# Fitting a nanobody to a Roadblock/LAMTOR2 domain protein, one substitution at a time

The target was the Roadblock/LAMTOR2 domain-containing protein from Candidatus Thiomargarita nelsonii, possibly one domain of a longer chain. The binder was a nanobody, a single antibody domain that usually grips its target with three loops, CDR1, CDR2 and CDR3. Every structure and outcome here was computed, with binding judged from a modelled interface, and nothing was measured.

Target sequence: MASRIEKLNSILRDLQLDVSDIEAGALVSEDGLLLASALPPNVDPDNIGGVVALLIQLADRAVTELQQGNLERLIIQSENGYSLVSKAPKNTFIVVLARKGSTLGMLLMKIDGAVAQISKIM

Starting nanobody: QVQLVESGGGLVQAGGSLRLSCAASGSILSKYVTGWYRQAPGKQRELVAAIARGNVLFYADSVKGRFTLSRDNAKNTVYLQMNSLKPEDTAVYYCNVYKGKDYWGQGTQVTVSS

Predicted structure:
């Protein structure tokens, strides 16, 4: 069990090291529990988890109401960067906070690679 | 699967207060995004308030400062305290839980008369 959590944390840490603009990452369950994380020390994991859980509910409803199929990811572009939430295996979501620098396309490609690695462990 | 039971609706004068309750089986209200929606006749169902892990709260602008959402995890119950009620708050209020999909209660009528 500790080995799986350590592997998940390593995937997030490696993603952060691979892309210097990535400031934080987490793997979050649909109810907002952080299963793995690479967060700054002053960040409350439950607060981030709760925010993400609310966003997932509303985004899932939106795609259903607009007949757009199933939610795959949420992309929030803001003044200081990107907040990216992508679906991962077993009703989990990878969350990435990135500052400006990398293109959205490169960030999404790297996130997809991380999700593929997570799938092999989960 | 998920069963939600609302209570506390009724008829109240403008300016009055009501407290809605939503109870569920198991510990689902303490874990999953839970909240209240409302639907007035001829209108779409709208989000009123929601609570998530870490006590992260959302309120619709139309109810901010008047409505308070709280959760009693020991009782697996969510409350909506509605103060300073207006006639435009008249609607059927639905309890909601998101667990992979939306689950709804049957609703409780709130009527605010002038």
């Amino acid at each position: 069990m500790a080995s799986r959590i350590e592997k998940l944390n390593s995937i997030l840490r490696d993603l952060q090291l691979d892309v210097s603009d990535i400031e934080a990452g987490a793997l979050v369950s649909e109810d907002g529990l952080l299963l793995a994380s690479a967060l700054p020390p002053n960040v409350d994991p439950d607060n981030i988890g709760g925010v993400v859980a609310l966003l997932i509910q509303l985004a899932d409803r939106a795609v259903t109401e607009l007949q757009q199929g199933n939610l795959e990811r949420l992309i929030i572009q803001s003044e200081n960067g990107y907040s990216l939430v992508s679906k991962a295996p077993k009703n989990t979501f990878i969350v990435v906070l990135a500052r400006k620098g990398s293109t959205l396309g490169m960030l999404l490609m790297k996130i997809d690679g991380a999700v593929a690695q997570i799938s092999k462990i989960m | 699967q998920v069963q939600l039971v609302e209570s506390g609706g009724g008829l109240v004068q403008a300016g009055g207060s009501l407290r809605l309750s939503c109870a569920a089986s198991g510990s689902i209200l303490s874990k999953y995004v839970t909240g209240w929606y409302r639907q007035a006749p001829g209108k779409q169902r709208e989000l009123v308030a929601a609570i998530a892990r870490g006590n992260v709260l959302f309120y619709a602008d139309s109810v901010k400062g008047r409505f308070t959402l709280s959760r009693d995890n020991a009782k697996n119950t969510v409350y909506l305290q509605m103060n300073s009620l207006k006639p435009e708050d008249t609607a059927v209020y639905y309890c909601n839980v998101y667990k992979g999909k939306d689950y709804w209660g049957q609703g409780t009528q709130v009527t605010v008369s002038s």

Residues are numbered sequentially along each chain, not by an antibody scheme. The starting design could not be placed on the target with any confidence. Its loops were known but their partners were not, so at the outset no contact could be assigned to any side chain. Each variant below was built on the best design so far, the template, and judged against it.

## 1. R53G

This variant replaced the arginine at position 53, in CDR2, with glycine, and predicted binding was reduced. Neither the template nor the variant had a reliable pose, so no lost contact can be pointed to. Glycine removes a long, positively charged side chain, and that charge may have been useful. The template kept R53.

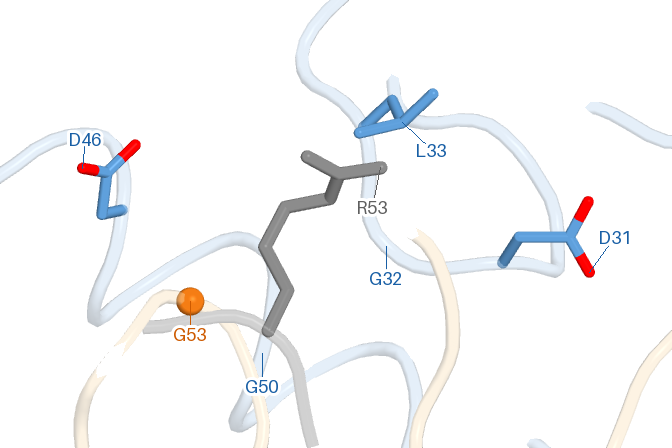
R53G in the binder's CDR2, drawn with target residues D31, G32, L33, D46 and G50; the old side chain is gray, the new one orange and the target blue. Here and below, any dashes link polar atoms that lie close in one sampled model; a bond that most other predictions lack is treated as absent in the text.

## 2. G100K

Here the substitution was in CDR3, where G100 became lysine. It is expected to hurt binding. The pose was again uncertain before and after, so the contacts do not explain the result. Lysine adds both length and positive charge where glycine had no side chain at all, and one or both may have been unwelcome. G100 stayed in the template.

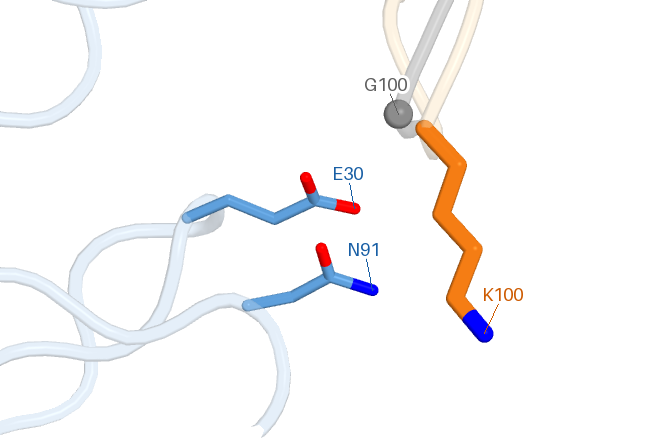
G100K in the binder's CDR3, drawn with target residues E30 and N91.

## 3. V33L and D102N

Two substitutions were made together: V33L in CDR1 and D102N in CDR3. Predicted binding was reduced. The first slightly enlarges a hydrophobic side chain, while the second removes a negative charge but keeps a similar shape. With no dependable pose on either side of the comparison, the contacts offer no explanation, and the pair cannot be separated. Both original residues were retained.

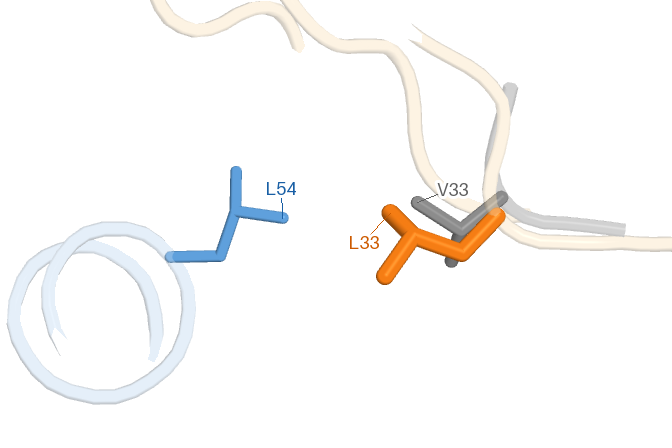
V33L in the binder's CDR1, with the old binder laid onto the new pose, near target residue L54.

## 4. Y32W and V56T

This variant combined Y32W in CDR1 with V56T in CDR2, and the model predicted weaker binding. Tryptophan is a larger aromatic than tyrosine; threonine is about the size of valine but carries a polar hydroxyl. Either change could have been responsible, and without a trustworthy pose there were no contacts to help decide. The template remained the starting design.

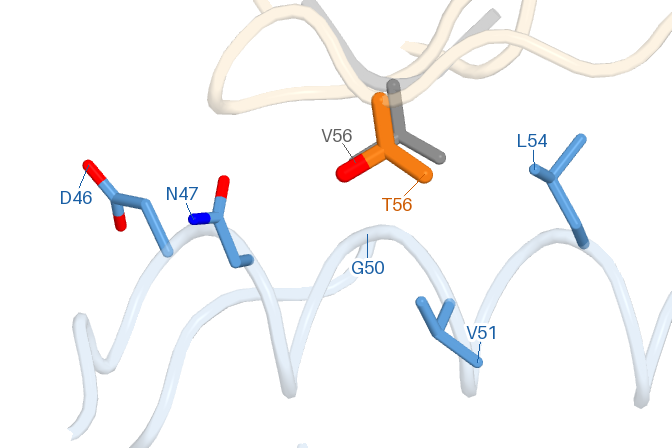
V56T in the binder's CDR2, drawn with target residues D46, N47, G50, V51 and L54.

## 5. G100S

Position 100 in CDR3 was revisited, this time with serine, and predicted binding was improved. The variant also had a confident pose. In it, the backbone of S100 hydrogen-bonded to the target's E30, and its side chain hydrogen-bonded to E30 and N91. Serine's small hydroxyl can form hydrogen bonds that glycine's missing side chain cannot, which probably contributed. G100S was carried forward, and the new template gave the other loops visible partners for the first time.

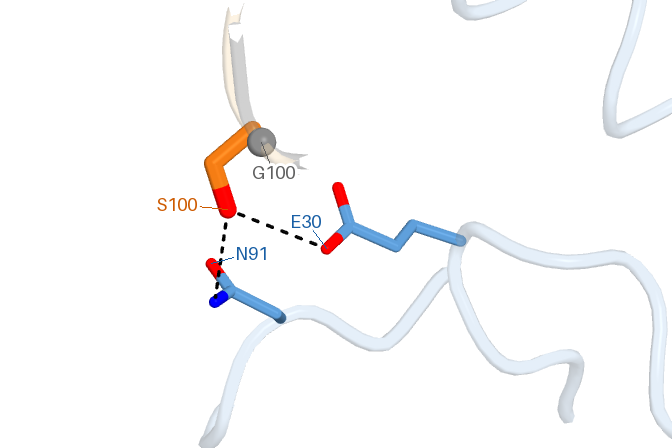
G100S in the binder's CDR3, drawn with target residues E30 and N91.

## 6. R53H

Histidine was substituted for R53 in CDR2, and predicted binding was reduced. In the template, R53 formed a salt bridge with the target's D31, hydrogen-bonded to that residue's backbone, and lay against G32 and L33. The variant had no reliable pose in which to look for replacements. Histidine is shorter and often uncharged near neutral pH, so it was probably a poorer partner for an aspartate. R53 was kept.

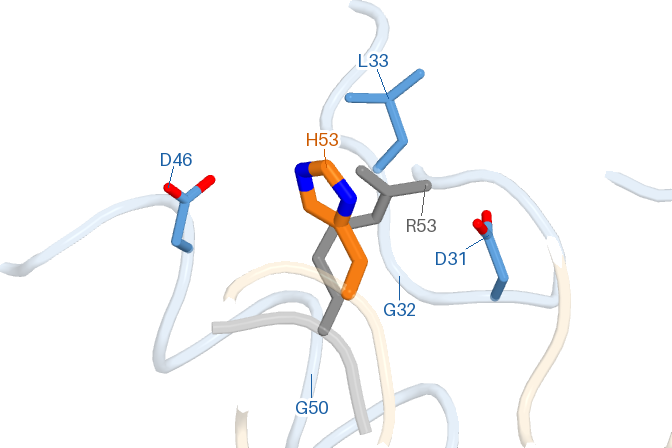
R53H in the binder's CDR2, drawn with target residues D31, G32, L33, D46 and G50.

## 7. A52G

A52, also in CDR2, was changed to glycine, and predicted binding was strongly reduced. The alanine had rested against G50 and L54 on a target helix. Its replacement lacks the methyl group that made this contact, and the confident pose was lost with it. Losing that small hydrophobic group may have mattered, though it seems a modest change for so large a drop. A52 remained in the template.

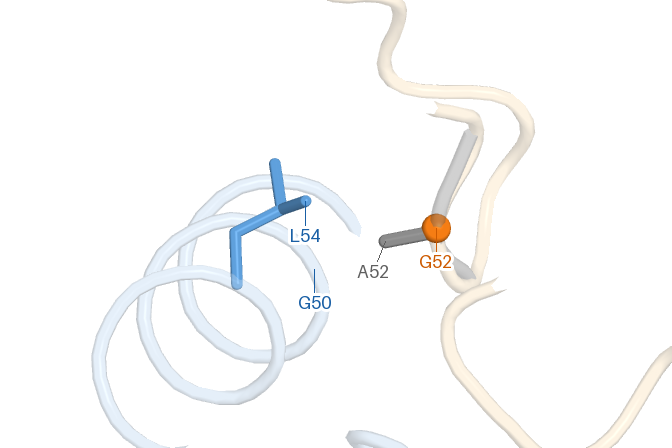
A52G in the binder's CDR2, with the variant laid onto the earlier design's pose, near target residues G50 and L54.

## 8. Y98K

In CDR3, lysine took the place of Y98. This is expected to hurt binding badly. The tyrosine had packed against the target's I56, Q57 and D60 and hydrogen-bonded to D60; no dependable pose survived the substitution. Lysine's positive charge might seem suited to D60, but it has no aromatic ring to cover the neighboring surface, and that loss is the likelier problem. The template kept Y98.

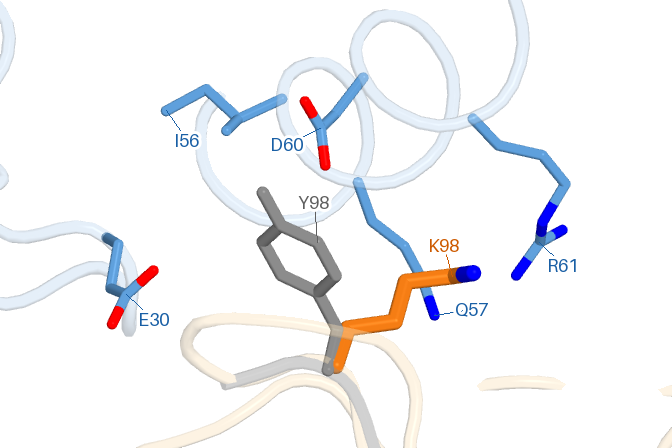
Y98K in the binder's CDR3, with the variant laid onto the earlier design's pose, near target residues E30, I56, Q57, D60 and R61.

## 9. Y32R and V33F

Two neighbors in CDR1 were replaced at once, Y32 by arginine and V33 by phenylalanine, and predicted binding fell sharply. In the template, Y32 lay against the target's E30 and D31, while V33 packed on A53, L54 and Q57. Neither set of contacts could be traced in the variant, whose pose was unreliable. Phenylalanine may have been too bulky for valine's place, but the pairing leaves the share of each substitution unknown. Neither was carried forward.

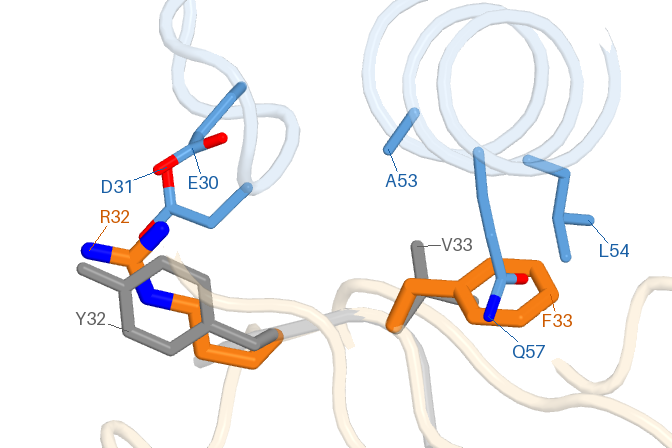
Y32R and V33F in the binder's CDR1, with the variant laid onto the earlier design's pose, near target residues E30, D31, A53, L54 and Q57.

## 10. V56A

V56 in CDR2 was trimmed to alanine, with a large predicted loss of binding. The valine had packed on N47, G50, V51 and L54, a broad patch of contact for one modest side chain. Alanine is hydrophobic too, but smaller, so it probably filled this patch less well. No confident pose remained to show what it touched. V56 stayed.

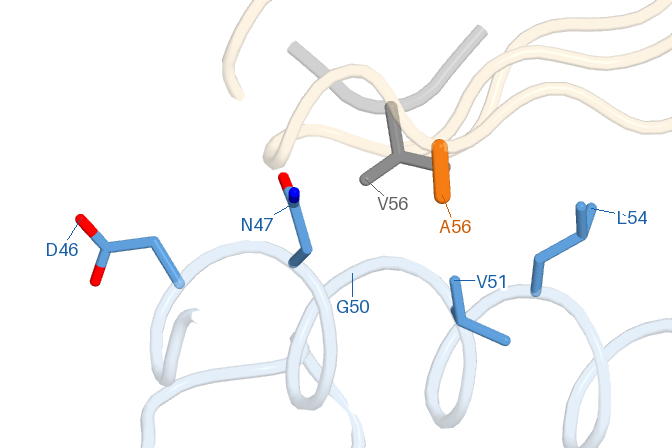
V56A in the binder's CDR2, drawn with target residues D46, N47, G50, V51 and L54.

## 11. Y32P and F58L

This variant paired Y32P in CDR1 with F58L in CDR2, and predicted binding was greatly improved. The local contacts alone would not have suggested it. P32 gave up the tyrosine's packing on E30 and D31, keeping only a light touch on D31. The binder's F58 had made no steady contact, and its leucine replacement just grazed the target's own L58. Nearby, however, the backbone of the binder's K31 gained a hydrogen bond to D31. Proline's restricted backbone may have favored this arrangement, but the two substitutions were never separated. Both joined the template.

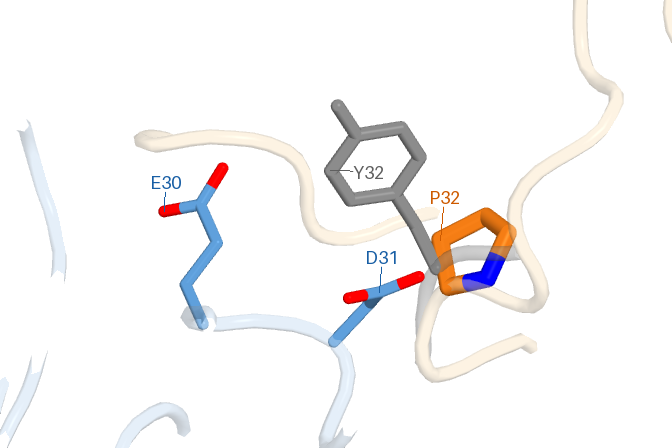
Y32P in the binder's CDR1, drawn with target residues E30 and D31.

## 12. A50M and R53M

Methionine was placed at two CDR2 positions, A50 and R53, and predicted binding was strongly reduced. A50 had made only slight contact with the target's L54. R53 had been far busier, with its salt bridge and backbone hydrogen bond to D31 and its packing on G32, L33 and D46. Methionine has length but no charge, so it could not have kept the salt bridge. That loss probably contributed, though A50M may have done harm as well. The template was unchanged.

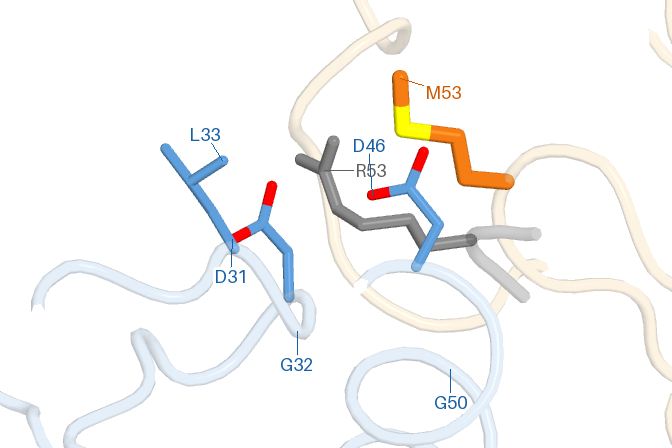
R53M in the binder's CDR2, with the variant laid onto the earlier design's pose, near target residues D31, G32, L33, D46 and G50.

## 13. A50T and D102N

A50T in CDR2 was combined with D102N in CDR3, and predicted binding was reduced. This time the pose held, so the contacts could be compared. T50 touched L54 as lightly as the alanine had. N102 kept the hydrogen bond to the target's Q57 but lost the salt bridge with R61, as expected when a negative charge is removed. That is the clearest visible loss, though it does not prove A50T harmless. Both substitutions were dropped.

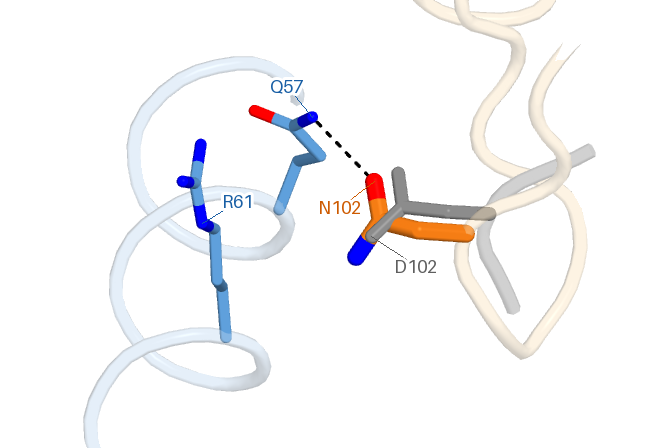
D102N in the binder's CDR3, drawn with target residues Q57 and R61.

## 14. S30P

Proline replaced S30 in CDR1, and predicted binding was greatly improved. Position 30 itself barely changed, with serine and proline both only brushing D31. The gains lay elsewhere: L29 now packed on E30 and D31, and R53 added a hydrogen bond to the backbone of G32. Proline stiffens the chain, which may have helped hold the loop in a favorable shape. S30P was carried forward.

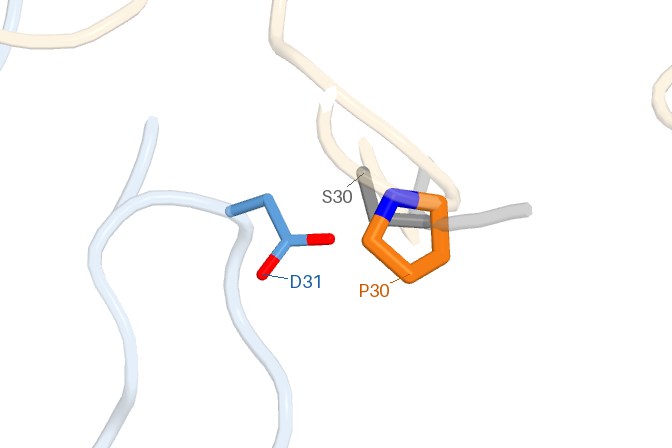
S30P in the binder's CDR1, drawn with target residue D31.

## 15. L58K

The leucine introduced earlier at position 58 in CDR2 was changed to lysine, and predicted binding was strongly reduced. In the template, the binder's L58 packed on the target's L54, one hydrophobic side chain against another. Lysine puts a positive charge there, a poor match for leucine, and the confident pose disappeared. L58 was retained.

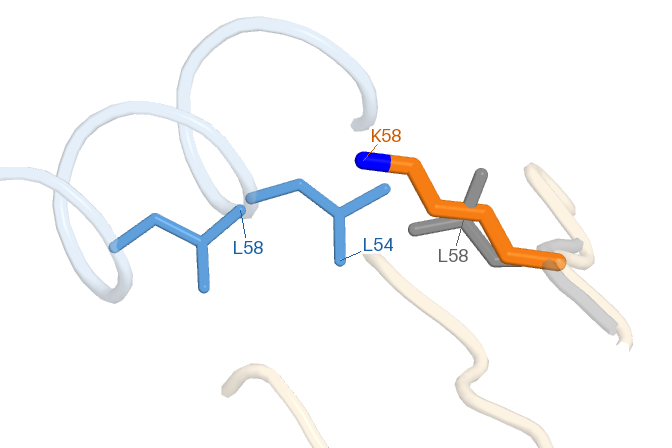
L58K in the binder's CDR2, with the variant laid onto the earlier design's pose, near target residues L54 and L58.

## 16. Y98Q

Y98 in CDR3 was tested again, now as glutamine, and this too is expected to hurt binding severely. The tyrosine still packed on I56, Q57 and D60 and hydrogen-bonded to D60. Glutamine can form hydrogen bonds but has no aromatic ring, so the loss of packing is again the likelier cause. With no reliable pose, its actual contacts are unknown. Y98 stayed in place.

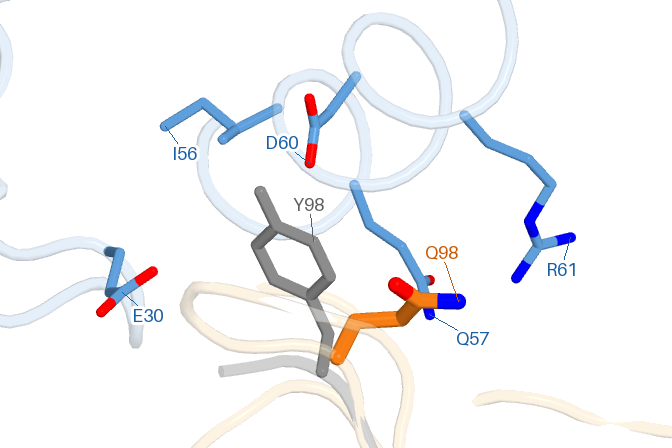
Y98Q in the binder's CDR3, with the variant laid onto the earlier design's pose, near target residues E30, I56, Q57, D60 and R61.

## 17. K101R

K101 in CDR3 became arginine, and predicted binding was essentially unchanged. Both residues made only a glancing contact with the target's D60. They also share a positive charge, so the swap altered little that the model could register. The template kept K101.

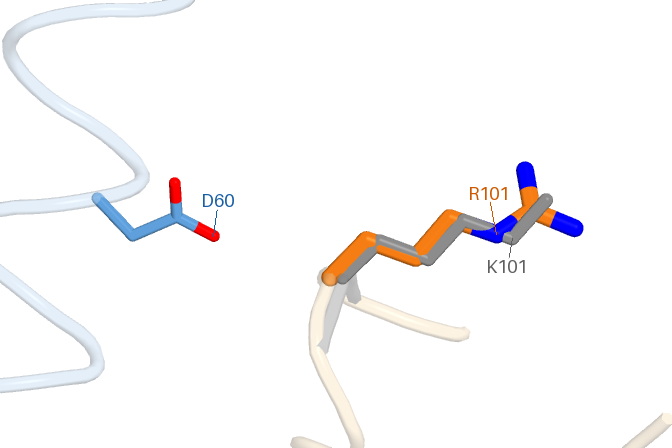
K101R in the binder's CDR3, drawn with target residue D60.

## The final design and what this target wants

The best design carried four substitutions relative to the start, G100S, Y32P, F58L and S30P, and its predicted binding was far better.

Final nanobody: QVQLVESGGGLVQAGGSLRLSCAASGSILPKPVTGWYRQAPGKQRELVAAIARGNVLLYADSVKGRFTLSRDNAKNTVYLQMNSLKPEDTAVYYCNVYKSKDYWGQGTQVTVSS

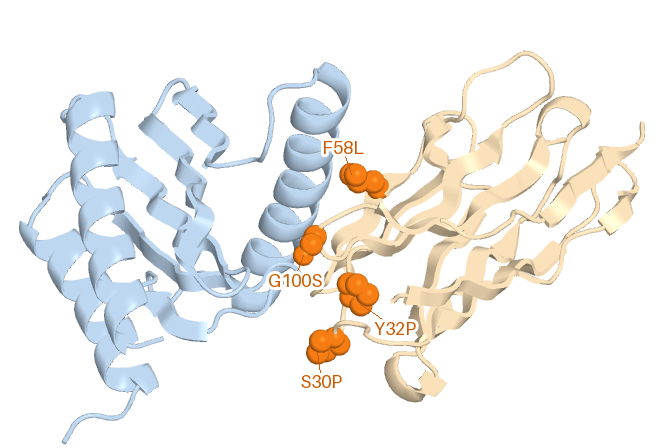
The whole final complex, with the target pale blue, the binder pale orange, and the side chains that differ from the start shown as orange spheres.

The predictions favor a binder that combines hydrophobic packing on the target's helices with well-placed charge and hydrogen bonds around them.

On the helical surface around L54, they favor small or medium hydrophobic side chains: V33, A52, V56 and L58. Trimming A52 or V56 was costly, as was putting a charge at 58. Larger residues at 33 and threonine at 56 appeared only in losing pairs, so the case against them is weaker.

Beside I56, Q57 and D60, the predictions favor an aromatic residue at 98; neither lysine nor glutamine replaced tyrosine.

At the acidic loop, R53 is the key charged residue, reaching D31. Glycine and histidine each did worse there, and methionine failed alongside A50M. Position 100 favors small, polar serine, which still bonded to E30 in the final model, over glycine or lysine. Proline at 30 is supported by its own test; proline at 32 is supported only together with F58L.

Near R61, a negative charge at 102 looks useful, although D102N was only ever tested with a partner. Y37 also hydrogen-bonded to R61, and N96 to Q57, but neither was varied, so their importance remains open. Position 101 seems tolerant, at least of a swap between lysine and arginine.

Overall, the predictions advise against shaving down the hydrophobic contacts, removing the charge at 53, or giving up the ring at 98.